Edits to an antibody Fv directed at hydrogenase maturation factor HypA

The site on the bacterial hydrogenase maturation factor HypA posed a problem of mixed chemistry. A helix and a neighbouring strand presented aliphatic side chains among glutamates, arginines and lysine, so a binder had to cover nonpolar surface while accommodating charges of both signs. All structures and changes in binding described here came from computation, not measurement.

Target sequence: MHELSITQSIVEACNERAAGARVLRVTLEVGSLSCVMPDALRFCYEVVCEGTPLQGSTLEIIRIPGLSRCHDCGATVQMDDLLSSCHCGSINLERPRGGDQLRIKSMEIEEAA

Starting Fv: VH: EVQLVESGGGLVQPGGSLRLSCAASGFTLRAYAIHWVRQAPGKGLEWVASISSVFGQTSYADSVKGRFTISADTSKNTAYLQMNSLRAEDTAVYYCAREFLSKKGDGNYLAYWGQGTLVTVSS VL: DIQMTQSPSSLSASVGDRVTITCRASQSISNELAWYQQKPGKAPKLLIYSASSLQSGVPSRFSGSRSGTDFTLTISSLQPEDFATYYCQQSYSSPWTFGQGTKVEIK

Predicted structure:
């Protein structure tokens, strides 16, 4: 996974959305079943934001789990990775819904005085 | 000003294919997620698909998975919906819409909509 | 999928009436709920985002509120231009889903 490249894309998109305003906070949704590591994103974010309107801004990451259903007992299973199992011990799970999200959820911009 | 203009709708036979275009102006398509939402005649709104160029991520409603493909050409500032294996129940006005941006940068809401393009699937 | 159950499906009201439309989510969606207005032959128009935030240019007679998974759109004093169909929509989880719509008609 190219967290540096993803981070560059995020910063470019935020800069475009900010239209010259200074950015205070960026909130991302990162699915737990994605191949993207939050700690790597945080590290890249600090580096990539230097010298941009996002410099000094806060990066908030919201982890979104996948949801599956156990074929054996019918329970809903939160999938924090692709090898999750049901509380009943079953690994016979539906293909998960969600948990692969990567999106910019919100951005806080400094208002002009 | 932000504008979205859909095109490519028309009459098509069941099993046929059609490609819709959503031409964007007043913003850079690369920076925003684009959504397709449809409305069958006399019916409610149904979300169809979305694309985020930032992440290269697409999402689809179950009713269209495997048949529809959303894409974007950022050099042309245009999004597309390729619709294959069309069925009568796909008959609808198709809207493209862009994410909302407020002073605080709230995304995830659809404040900018095109005028819609009609797709009719009929023998 | 998150189901959005909107009620009523239609209502008749007079100018000046207080109108309340409700939308119930099948699970928690936090505040990630929008309300749209749609007039015949037109694209939907965003009224309320984040459950209770008023979109720019929308009259203050429109308001939104949340109680758990129940969301309410209120028009405090109905005006002639408010006769339309209203939709709620969740953006908490893909696939995004709309309520069935509420048609507001002249009594």
């Amino acid at each position: 996974m190219h967290e540096l490249s993803i981070t560059q894309s995020i910063v470019e998109a935020c800069n475009e959305r900010a239209a010259g305003a200074r950015v205070l906070r960026v909130t991302l949704e990162v699915g737990s079943l994605s191949c993207v590591m939050p700690d790597a994103l945080r590290f890249c974010y600090e580096v990539v934001c230097e010298g941009t309107p996002l410099q000094g801004s806060t990066l908030e990451i919201i982890r979104i789990p996948g949801l599956s259903r156990c074929h054996d007992c019918g329970a809903t299973v939160q999938m924090d990775d692709l090898l999750s199992s049901c509380h009943c011990g079953s690994i016979n799970l539906e293909r998960p819904r969600g948990g692969d999200q990567l999106r910019i959820k919100s951005m806080e911009i400094e208002e002009a005085a | 000003e932000v504008q979205l203009v859909e095109s490519g709708g028309g009459l098509v036979q069941p099993g046929g294919s059609l490609r819709l275009s959503c031409a964007a102006s007043g913003f850079t398509l690369r920076a925003y997620a684009i959504h397709w939402v449809r409305q069958a005649p006399g019916k409610g709104l149904e979300w169809v698909a979305s694309i985020s160029s930032v992440f290269g991520q697409t999402s689809y409603a179950d009713s269209v998975k495997g048949r529809f493909t959303i894409s974007a050409d950022t050099s042309k500032n245009t999004a597309y919906l390729q619709m294959n294996s069309l069925r009568a129940e796909d008959t609808a006005v198709y809207y493209c819409a862009r994410e909302f941006l407020s002073k605080k940068g709230d995304g995830n809401y659809l404040a900018y909509w095109g005028q819609g393009t009609l797709v009719t699937v009929s023998s | 999928d998150i189901q959005m159950t909107q009620s009523p499906s239609s209502l008749s009201a007079s100018v000046g009436d207080r109108v309340t439309i409700t939308c119930r989510a099948s699970q928690s969606i936090s505040n990630e709920l929008a309300w749209y207005q749609q007039k015949p032959g037109k694209a939907p128009k965003l009224l309320i985002y984040s459950a209770s935030s008023l979109q720019s240019g929308v009259p203050s007679r429109f308001s939104g509120s949340r109680s758990g998974t129940d969301f309410t759109l209120t028009i405090s004093s109905l005006q002639p231009e408010d006769f339309a169909t209203y939709y709620c929509q969740q953006s908490y989880s893909s696939p995004w889903t709309f309520g069935q719509g509420t048609k507001v008609e002249i009594k």

Numbering is sequential along each chain, not by an antibody scheme. Binder residues are marked VH or VL, and unmarked residues belong to HypA.

In the starting model, CDR-H1 lay against helix residues E12, A13, E16 and R17, and CDR-H2 spanned helix and strand. CDR-H3 reached R17 and the strand, while VL E32 paired with R103 and K105. Each mutant was built on and compared with the current lead, initially this Fv.

1. VH F55I/G105L was predicted to be strongly deleterious and was dropped. VH F55 had nestled among I6, I10, L102, R103 and I104, whereas VH G105 had only grazed S106. The mutant could not be placed reliably on HypA. Isoleucine may have filled the ring's space poorly, or leucine may have restricted CDR-H3.

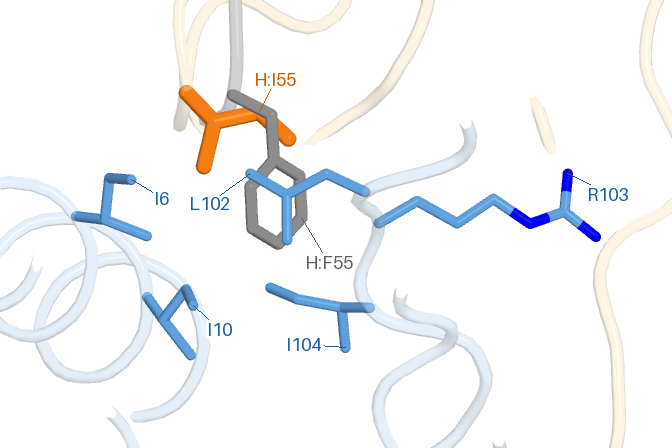
VH F55I beside HypA I6, I10 and L102 to I104, with the old side chain gray, the new one orange and target residues blue. Dashes in these pictures mark polar contacts in a single prediction; a bond that most other predictions lack is treated as absent in the text.

2. VH R30N/L101Y was predicted to be roughly neutral, and the current lead was kept. VH N30 made no stable contact in place of the salt bridge to E12. VH Y101 still lay against R17 and added a hydrogen bond to it. Loss and gain may have cancelled, or both may have been small.

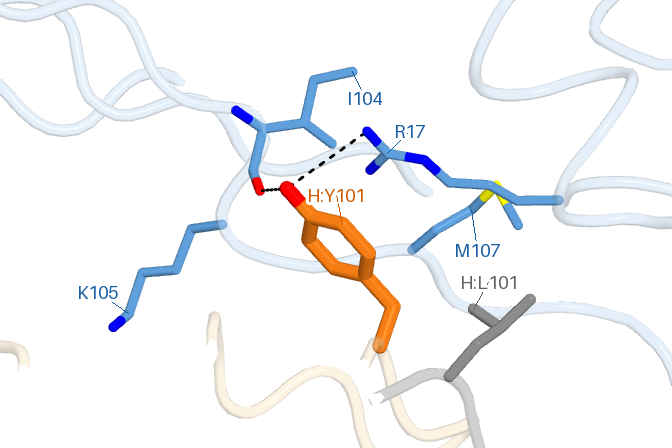
VH L101Y with HypA R17, I104, K105 and M107.

3. Combining VH F55H/N108R with VL Y92F was expected to hurt binding badly, and the mutant was discarded. VH N108 had hydrogen-bonded to R103, which VL Y92 had brushed, but the new contacts could not be established. Plausibly, histidine was too polar for the patch under VH F55, or the added arginine repelled R103.

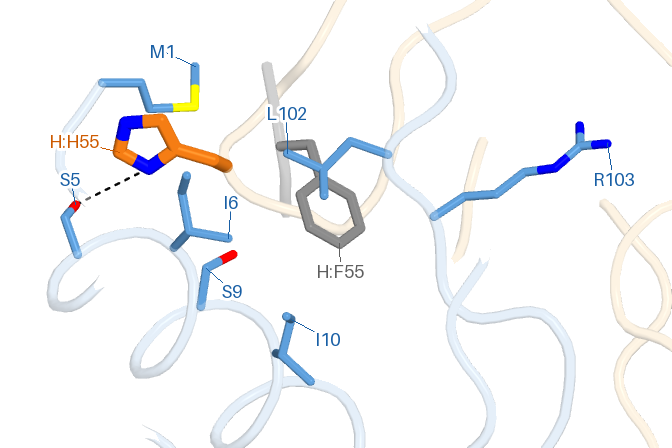
VH F55H with HypA residues including I6, S9, I10, L102 and R103.

4. For VH A31E/F55S with VL Y92F, the prediction was strongly deleterious, and no edit was retained. No dependable complex emerged. Serine probably forfeited most of the ring's nonpolar contact. VH A31 had rested against A13 and E16, where glutamate would bring both bulk and a like charge.

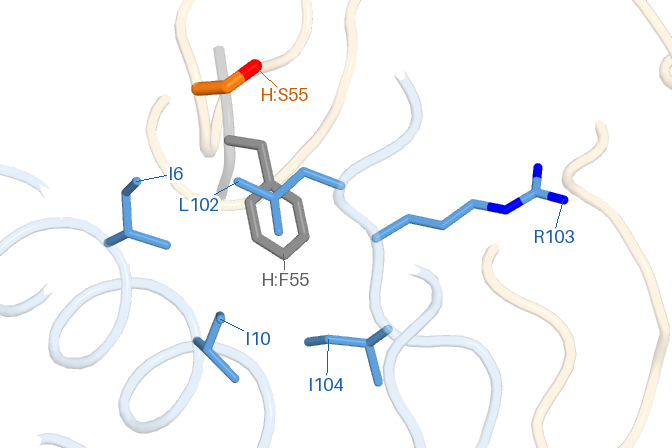
VH F55S with HypA I6, I10 and L102 to I104.

5. VH F55I/N108Y was expected to hurt severely and was set aside. The edits removed the ring that spanned helix and strand and the amide that bonded to R103, leaving the binding mode uncertain. Sharing VH F55I with mutant 1 cast suspicion on that edit, although it was never tested alone.

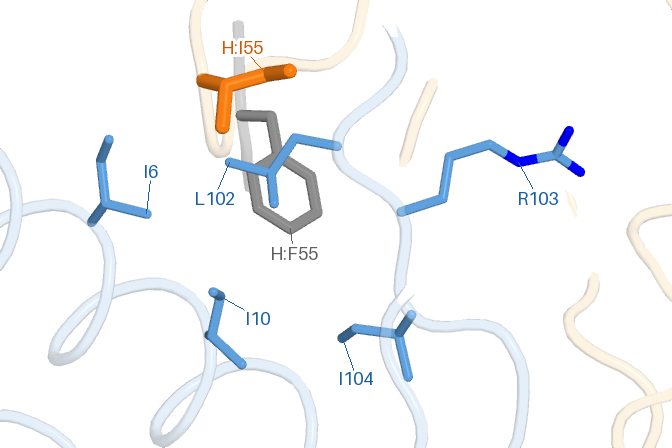
VH F55I near HypA I6, I10 and L102 to I104.

6. VH T28I/E99D/G105S was predicted to be beneficial and became the current lead. VH I28 traded threonine's hydrogen bonds to E16 for packing against that residue. VH D99 formed a salt bridge with R17, whereas the glutamate had lacked a stable target contact, suggesting that the shorter acid positioned its charge better. VH S105 only skimmed S106, as glycine had. The gain could not be assigned to any single edit.

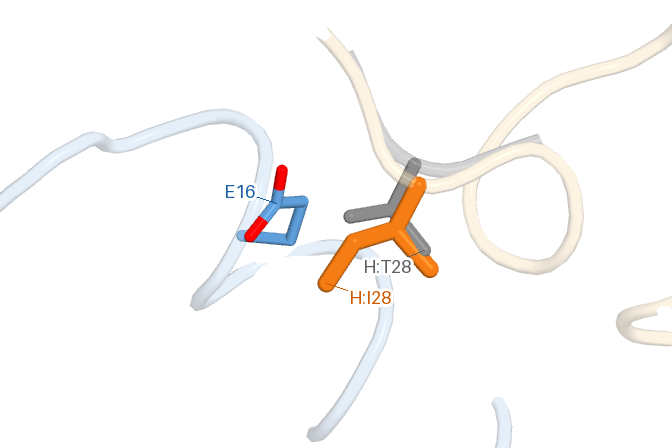
VH T28I beside HypA E16.

7. VH R30L/Y32R with VL S91R was predicted to be highly deleterious and was not adopted. Previously, VH R30 had paired with E12, VH Y32 had leaned on R17, and the VL S91 backbone had hydrogen-bonded to R103. The mutant's placement was unreliable, but introducing arginines beside two target arginines while removing a salt bridge offered a likely explanation.

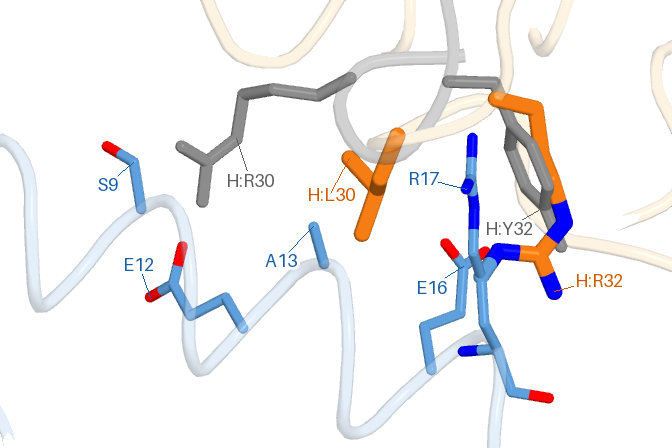
VH R30L/Y32R with HypA S9, E12, A13, E16 and R17.

8. Pairing VH D99Y with VL S91A was expected to hurt greatly, so the current lead stood. Although no trustworthy complex was obtained, tyrosine could not have kept the salt bridge to R17 and may have crowded the site. The bond from VL S91 to R103 used the backbone, which alanine could in principle still supply.

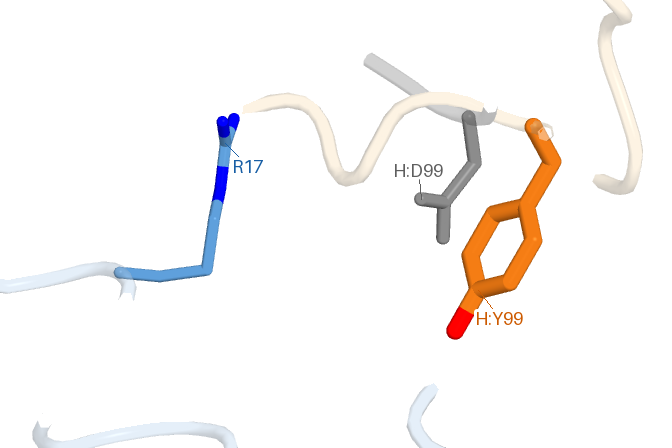
VH D99Y beside HypA R17.

9. VH R30F/A31F/Q57W was predicted to be severely deleterious and was rejected. The original residues had provided the E12 salt bridge, a close fit against A13 and E16, and hydrogen bonds to the D100 and L102 backbone, respectively. The new contacts were unresolved, but the large rings probably obstructed the approach and sacrificed polar pairing.

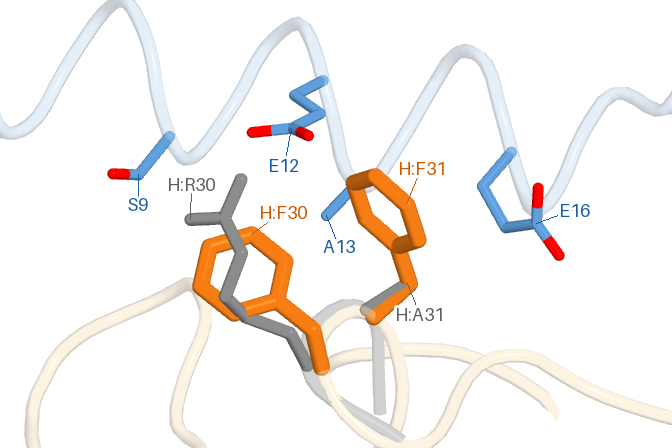
VH R30F/A31F, superimposed on the current lead's pose, with HypA S9, E12, A13 and E16.

10. With VH A31P/Q57L, the expected effect was strongly deleterious, and the current lead was unchanged. Modelling found no convincing orientation. Proline may have distorted the backbone through which VH A31 had bonded to R17, and leucine lacked the amide with which VH Q57 could engage the D100 and L102 backbone.

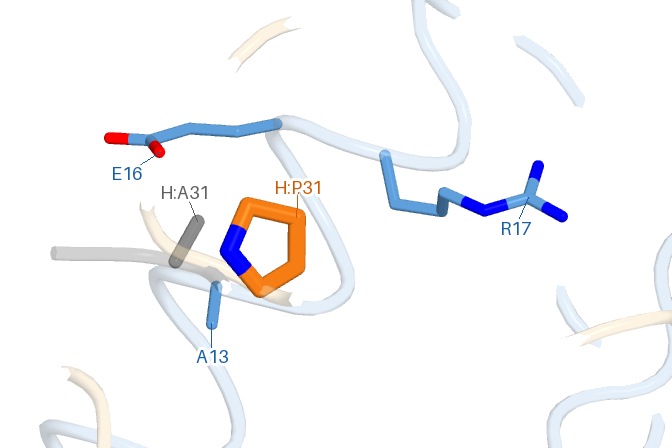
VH A31P with HypA A13, E16 and R17.

11. VH S102A/K103I was expected to help, and both edits were carried forward. VH I103 kept the lysine's contact with I109 but gave up its packing and salt bridge with E111. VH A102 lightly touched S106 as well as M107. Elsewhere, VH V54 gained contact with A13 and VH D106 with K105, while VL E32 lost its salt bridge to K105. A predicted gain despite lost ion pairs suggested that this end of the strand suited nonpolar partners.

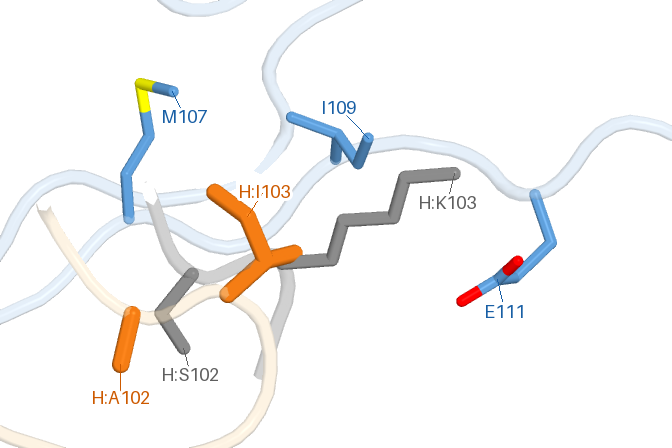
VH S102A/K103I with HypA M107, I109 and E111.

12. VH S52D with VL Y92R was predicted to be strongly deleterious and was not kept. VH D52 grazed L102 and R103, where serine had made no lasting contact. VL R92 brushed E29 and K105 in addition to R103. Meanwhile, VH V54 lost contact with I10, VH L101 with I104, and VL E32 its salt bridge with R103. Extra positive charge near R103 and K105 may have shifted the interface.

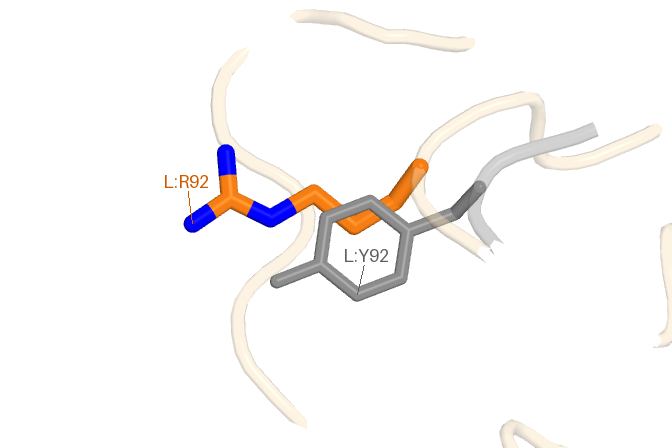
VL Y92R, with no HypA residue close enough to be drawn.

13. VH S52D/G56S/K104G was predicted to be beneficial and replaced the current lead. VH G104 exchanged the lysine's packing and salt bridge with E111 for a backbone-to-backbone hydrogen bond with M107, perhaps because glycine let the loop settle along the strand. VH D52 only skimmed L102, and VH position 56 remained without a stable contact. The presence of VH S52D here pointed to VL Y92R, or the combination, as the liability in mutant 12.

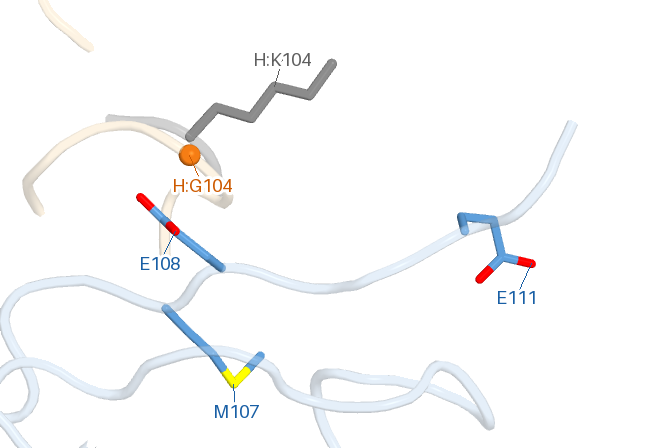
VH K104G with HypA M107, E108 and E111.

14. VH I28Y/F55M was expected to hurt substantially and was abandoned. VH I28 had lain against E12 and E16, and VH F55 had retained its original contacts, but the mutant gave no reliable geometry. Flexible methionine may have been a poor substitute for a flat ring, or tyrosine may have been too bulky beside the helix.

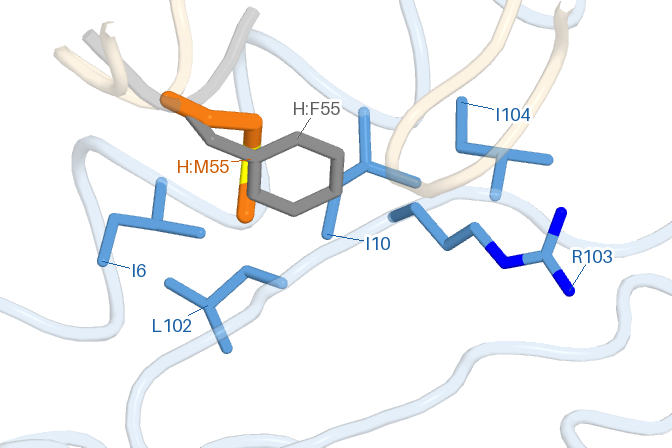
VH F55M, superimposed on the current lead's pose, with HypA I6, I10 and L102 to I104.

15. VH A102G/I103V/S105G was predicted to be deleterious and was not carried forward. VH V103 reached I109 but no longer M107, and both glycines made only glancing contacts, like their predecessors. VH L101 lost its packing against R17, and the K105 salt bridge passed from VH D106 to VL E32. Less nonpolar surface and a looser loop could each have contributed.

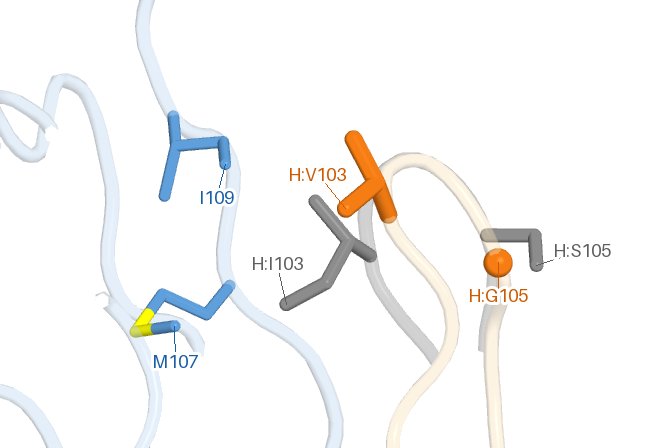
VH I103V/S105G with HypA M107 and I109.

Mutant 13 was the best design overall, carrying VH T28I/S52D/G56S/E99D/S102A/K103I/K104G/G105S and an unchanged VL. It was predicted to bind far better than the starting Fv, and its interface was modelled with moderate confidence.

Final Fv: VH: EVQLVESGGGLVQPGGSLRLSCAASGFILRAYAIHWVRQAPGKGLEWVASIDSVFSQTSYADSVKGRFTISADTSKNTAYLQMNSLRAEDTAVYYCARDFLAIGSDGNYLAYWGQGTLVTVSS VL: DIQMTQSPSSLSASVGDRVTITCRASQSISNELAWYQQKPGKAPKLLIYSASSLQSGVPSRFSGSRSGTDFTLTISSLQPEDFATYYCQQSYSSPWTFGQGTKVEIK

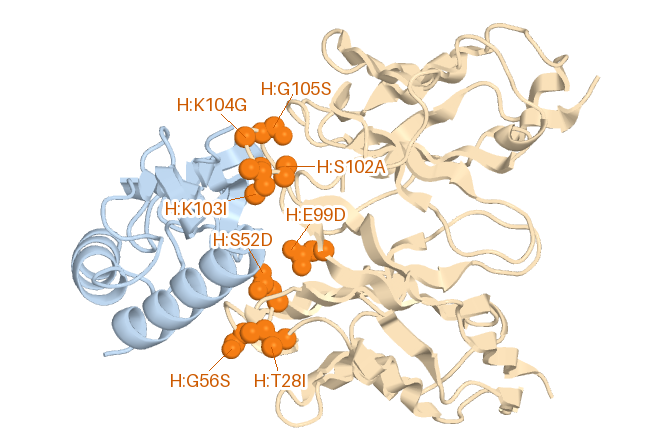
The final complex, with HypA pale blue, the Fv pale orange and side chains that differ from the start as orange spheres.

Because edits always came in groups, preferences at single positions remained inferences. The predictions favored phenylalanine at VH 55, covering I6, I10 and L102 to I104, flanked by nonpolar VH V54 and the hydrogen-bonding amide of VH Q57. Along the helix, they favored a small residue at VH 31, packing from VH I28 and VH Y32, and aspartate at VH 99 opposite R17. VH R30 paired with E12, although replacing it was tolerated alongside VH L101Y. Along the strand, they favored isoleucine at VH 103 against M107 and I109, glycines at VH 104 and 107 for backbone pairing, and acids at VH 106 and VL 32 facing K105 and R103. Salt bridges to E111 appeared dispensable. The predictions disfavored mutants that replaced VH F55, enlarged VH A31, trimmed the nonpolar contact of CDR-H3, or added arginine near R17, R103 or K105.